The nanobody covered a mixed surface on a SnoaL-like domain-containing protein from Actinomycetes: a helical stretch bearing alanines and glutamates, charged residues on neighbouring strands, and proline-rich loops. All structures and outcomes here were computed, and none was tested by experiment.

Target sequence: MIDERSRKKLILEHSRRMNAADIDGLLELYADEVSFEDPVGSGRRTGRDALRAHFEELAAAGITEIPGEPVAGQDGVHVLVPVTATMDYLPKGPGFAERGWLTAPDAPENSRITCDYVLMMRAGAGGLIQELQMFWGGRTLPSPADPPRPPHRTGGVHGR

Starting nanobody: EVQLQASGGGFVQPGGSLRLSCAASGATFSTYRMGWFRQAPGKEREFVSAIYGASGDAHYYADSVKGRFTISRDNSKNTVYLQMNSLRAEDTATYYCAWGEPKQRGNSYSYWGQGTQVTVSS

Numbering runs sequentially along each chain, with no antibody scheme. At the start, the binder's CDR1 residue R33 formed a salt bridge with target D88, CDR2 lay against the helical stretch and target L90 and P91, and CDR3 reached target D88, N110 and D146. Each trial mutated the current lead, initially this design, and was compared with it.

Trial 1, Y52I. Predicted call: far worse. The CDR2 tyrosine had packed against target A60, L90 and P91, and the isoleucine variant found no reliable pose. A short, branched side chain probably could not span this nonpolar patch as a flat ring did.

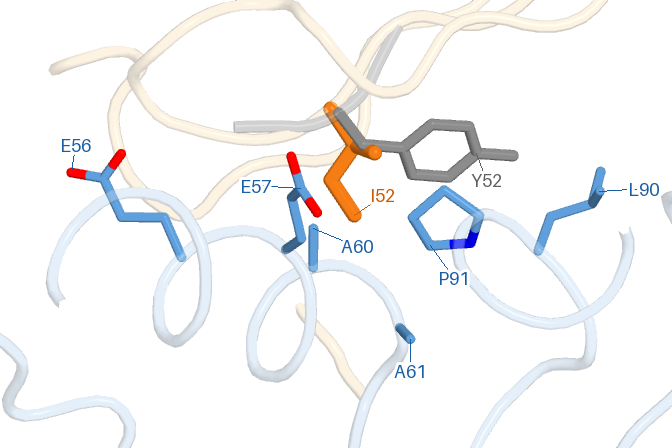
Y52I on the earlier pose near target A60, L90 and P91, with the old side chain gray, the new one orange and target residues blue. In every panel, a dashed line is a polar contact in that particular model; the text follows the consensus of the predictions, so the two can differ.

Trial 2. Introduced together, Y32F+A58S+Y109I were a large setback for predicted binding, leaving the pose uncertain. In the binder, Y32 of CDR1 had grazed target A60, A58 of CDR2 had rested on target E57 and P91, and Y109 of CDR3 had lacked steady contact. No single mutation could be blamed.

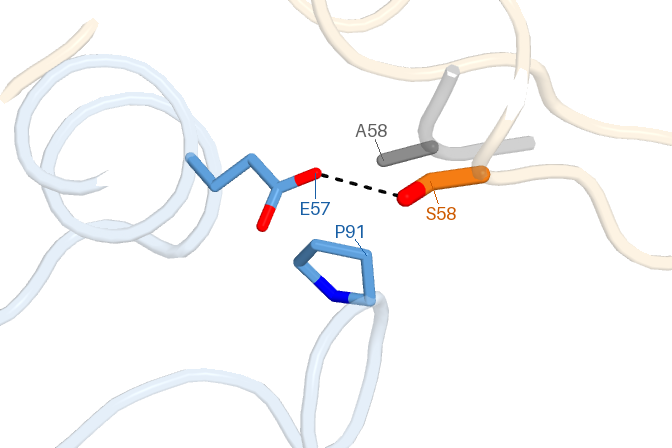
A58S beside target E57 and P91.

Trial 3, the S30T+Q104M+Y109F variant. Modelled verdict: a severely impaired binder. Binder S30 in CDR1 and Q104 in CDR3 had only brushed target E56 and G62, respectively, and Y109 had no lasting contact. Such sparse contacts did not explain why no convincing complex emerged.

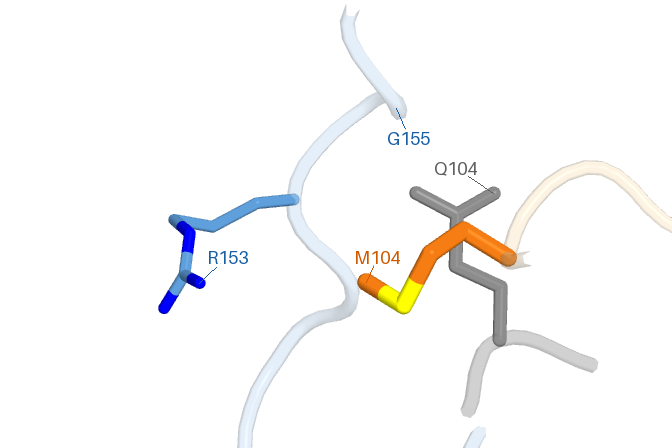
Q104M with target R153 and G155.

Trial 4. Predicted binding after G106V was worse than that of the current lead. The CDR3 glycine had hydrogen-bonded through its backbone to target D88. Valine instead leaned on target R112 in a shifted pose, and binder R105 moved away from that arginine. Glycine may have allowed a backbone conformation that larger residues resist.

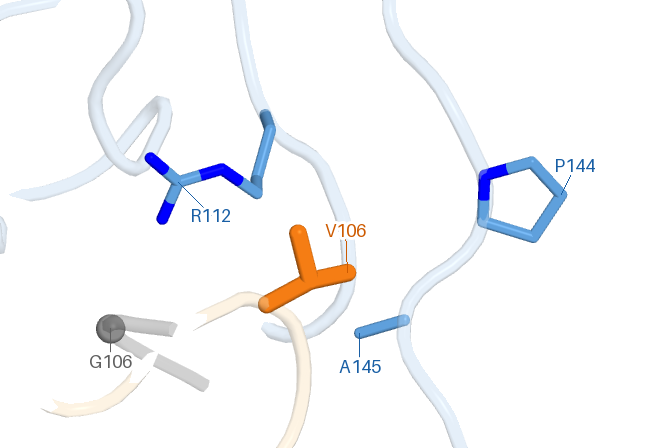
G106V near target R112, P144 and A145, with the old binder laid onto the new pose.

Trial 5. Against the current lead, Y52K was computed to be strongly negative for binding. No dependable pose remained. Lysine exchanged the ring for a flexible, charged chain, presumably a poor match for target A60, L90 and P91.

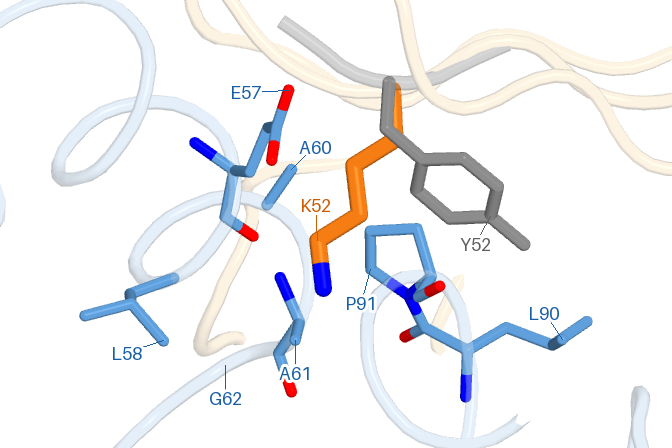
Y52K on the earlier pose near target A60, L90 and P91.

Trial 6. In the model, S55T+R105S+Y109Q made the binder much less sticky, with no settled placement. Binder S55 in CDR2 had skimmed target E56, while R105 in CDR3 had formed a salt bridge with target D146 and sat close to the like-charged target R112. Losing that bridge could have mattered. However, this was another poor variant altering binder Y109, which might support the loop without touching the target.

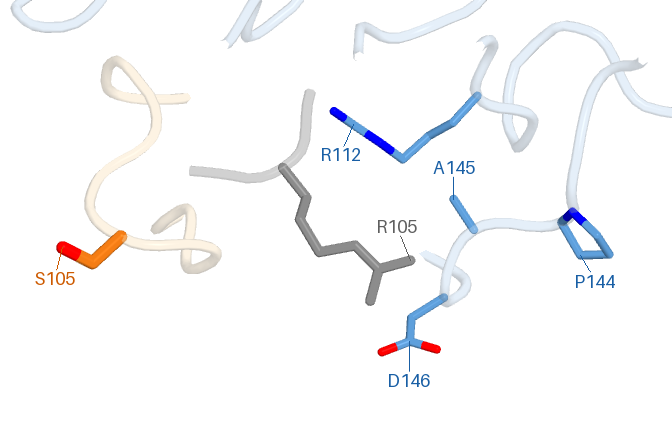
R105S on the earlier pose near target R112 and D146.

Trial 7, Q104E. Predicted call: better. The CDR3 glutamine had lightly touched target G62, and in a shifted pose the glutamate grazed target A60, G62 and D88. These faint contacts did not account for the gain. Q104E was carried forward as the current lead.

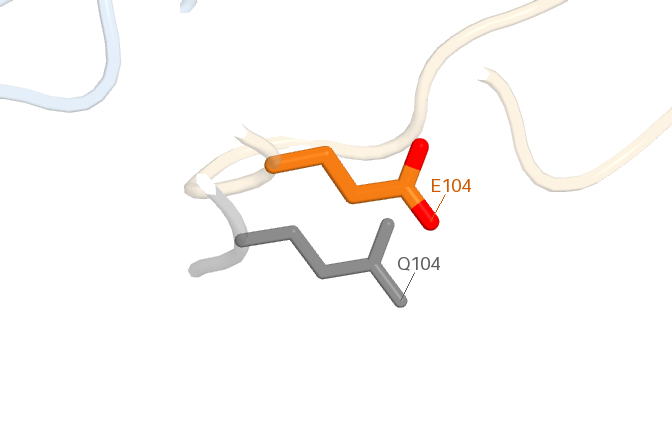
Q104E, with no target residue close enough to be drawn.

Trial 8. Introduced into the current lead, Y52F+G106Y was a setback for predicted binding. Phenylalanine kept the ring's contacts with target A60, L90 and P91. Tyrosine at binder position 106, like valine earlier, traded the bond to target D88 for packing on target R112, making it the likelier cause. New contacts from binder framework residues R45 and W112 to the target loop around P148 did not compensate.

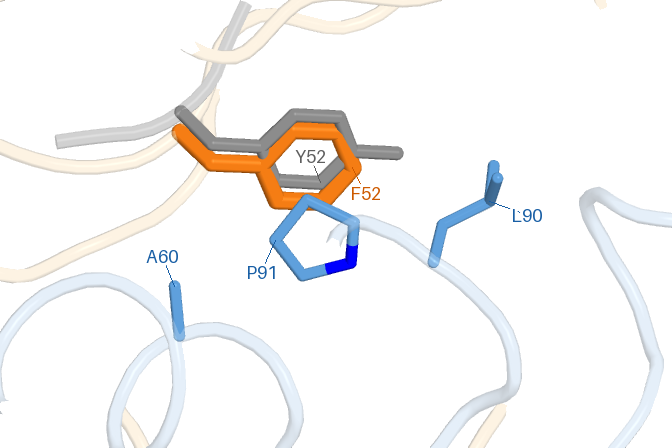
Y52F against target A60, L90 and P91.

Trial 9, the N107W variant. Modelled verdict: a greatly impaired binder. The CDR3 asparagine had packed against and hydrogen-bonded to target N110. Tryptophan lay instead along target D146, P147, P148 and R149, and the pose moved. Touching more residues apparently did not replace a well-fitted polar contact.

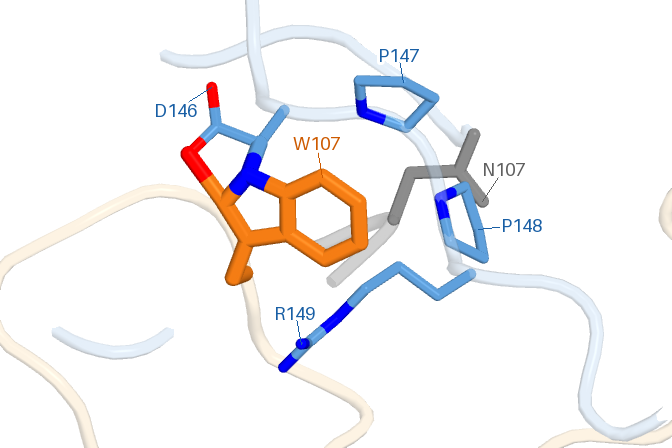
N107W along target D146 to R149, with the old binder laid onto the new pose.

Trial 10. Predicted binding after R105K+S108N was better than that of the current lead. Binder R105 by then packed on target R112, and lysine did likewise, retaining the like-charge pairing. Further along CDR3, serine had only brushed target R149, whereas the longer asparagine packed against it. That contact was a plausible contributor, but the pose shifted and neither mutation was tested alone. Both were kept.

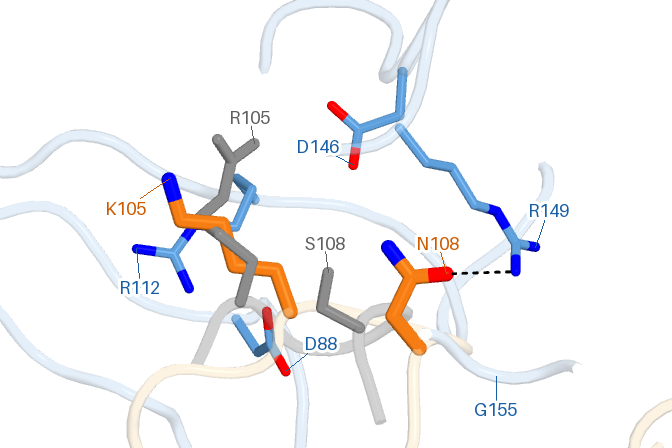
R105K+S108N among target D88, R112, D146 and R149.

Trial 11. Against the current lead, Y52F+A54R+K105R was computed to be positive for binding. Phenylalanine again covered target A60, L90 and P91, suggesting that the tyrosine hydroxyl was dispensable. In CDR2, arginine retained alanine's backbone hydrogen bond to target E56 and added packing against that acidic residue. Binder position 105 returned to arginine, still beside target R112. The pose shifted, and all three were carried forward without separate credit.

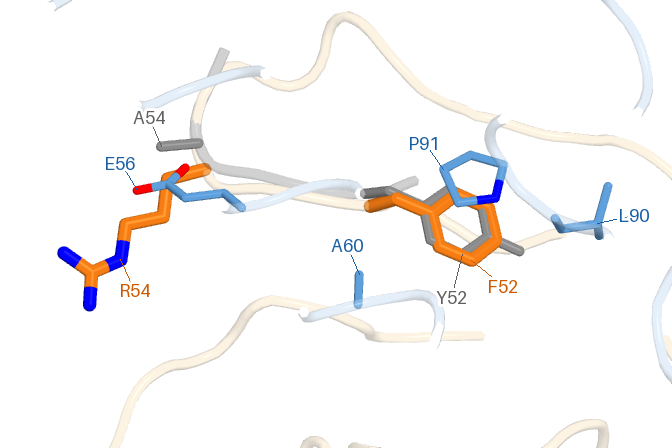
Y52F+A54R near target E56, A60, L90 and P91.

Trial 12. In the model, M34R made the binder stickier. Neither side chain at this CDR1 position touched the target steadily. Elsewhere, binder S55 gained backbone and side-chain hydrogen bonds to target E56, while binder R54 and A58 lost packing on target E56 and P91, respectively. The effect was presumably indirect. This position usually faces a nanobody's core, so a charge there could endanger folding. The variant became the current lead.

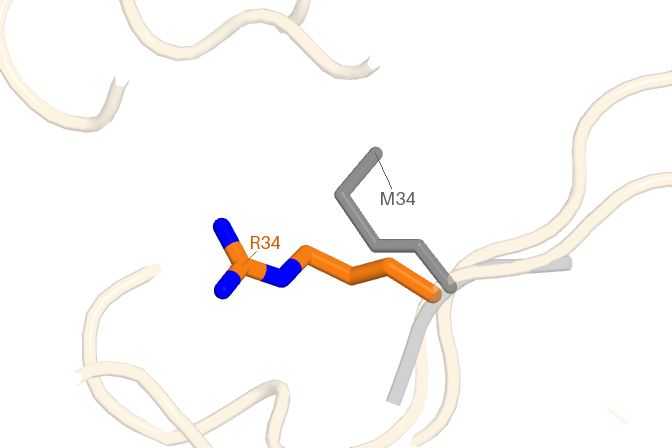
M34R, with no target residue near enough to be shown.

Trial 13, N108K. Predicted call: worse. Lysine left asparagine's partner, target R149, and formed a salt bridge with target D88. As the pose shifted, binder R33, R54 and A58 regained earlier contacts, but binder S55 lost its bonds to target E56 and binder R105 its packing on target R112. The new salt bridge seemingly cost more than it returned.

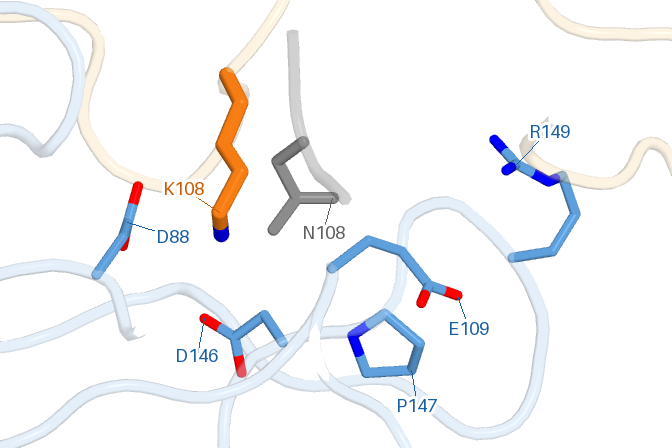
N108K near target D88, D146 and R149.

Trial 14. Introduced together, R33G+R54F was a setback for predicted binding. Glycine gave up the salt bridge to target D88 and most of the contact with target A60, while phenylalanine preserved the backbone bond to target E56. The pose moved, and binder N107 lost its hold on target N110. The contacts pointed toward R33G, although it was not isolated.

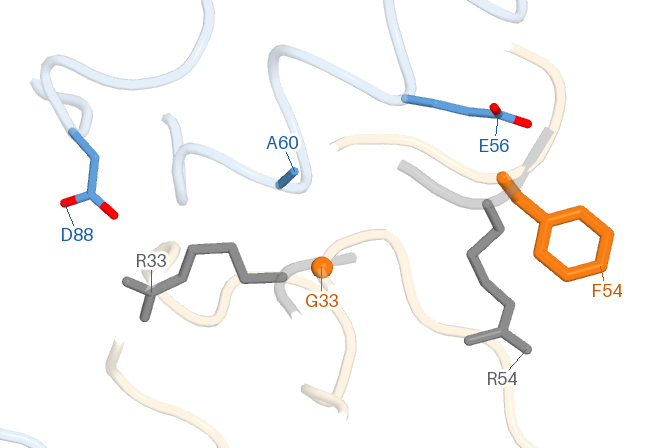
R33G+R54F with target E56, A60 and D88.

Trial 15, the R33Y variant. Modelled verdict: a badly impaired binder. Arginine had lain against target A60 while pairing with target D88, and with tyrosine no credible pose was found. Bulk evidently could not stand in for a long, positively charged side chain.

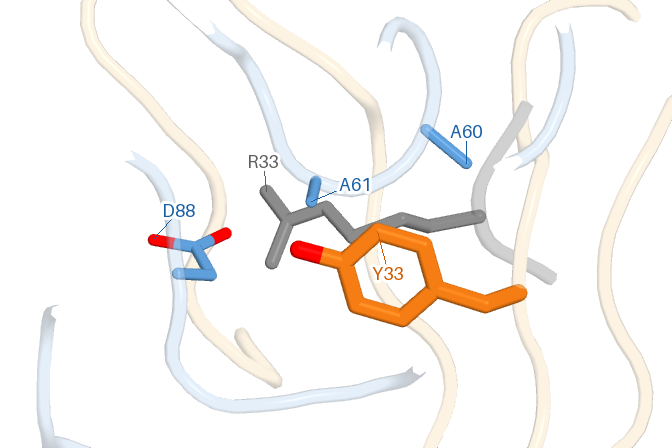
R33Y near target A60, A61 and D88.

Trial 16. Predicted binding after R54Y was about on par with that of the current lead, which stayed unchanged. Tyrosine made the same backbone hydrogen bond to target E56 as arginine. The side chain therefore seemed to matter little, strengthening the suspicion that R33G had caused the loss in trial 14.

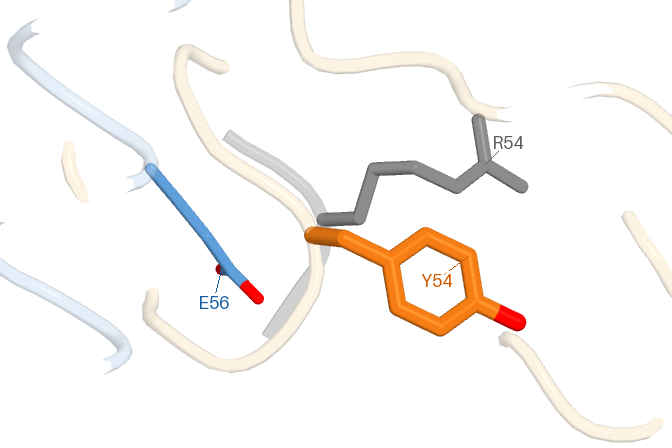
R54Y beside target E56.

The best design overall came from trial 12 and carried M34R+Y52F+A54R+Q104E+S108N. Its predicted binding was far better than that of the start, and its interface was modelled with confidence.

Final nanobody: EVQLQASGGGFVQPGGSLRLSCAASGATFSTYRRGWFRQAPGKEREFVSAIFGRSGDAHYYADSVKGRFTISRDNSKNTVYLQMNSLRAEDTATYYCAWGEPKERGNNYSYWGQGTQVTVSS

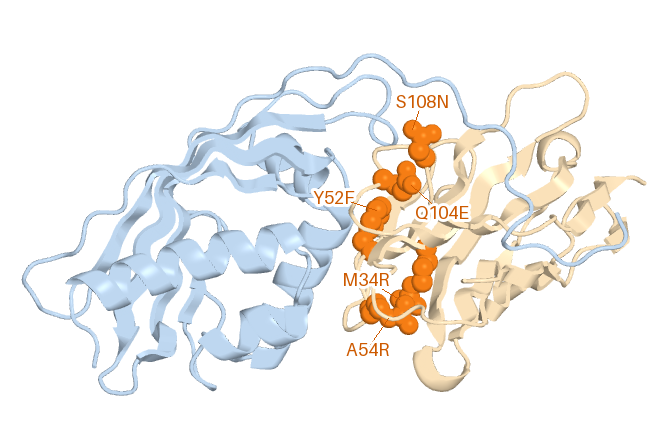
The whole final complex, with the target pale blue, the binder pale orange and side chains differing from the start as orange spheres.

For this target, the predictions favored an aromatic ring at binder position 52, over target A60, L90 and P91, and arginine at 33, paired with target D88. In CDR3, they favored glycine at 106 for its backbone bond to target D88, asparagine at 107 against target N110, and asparagine over lysine at 108 beside target R149. Target E56 was held by binder S55 and by the backbone of position 54, which tolerated different side chains, while position 105 accepted arginine or lysine. Binder E104 and R34 were favored for reasons their own contacts left unclear.

The predictions argued against isoleucine or lysine at binder position 52, replacing R33, adding bulk at 106 or 107, and gaining a salt bridge at the expense of established contacts. Binder Y109 also warranted caution, although it was only ever changed alongside other residues.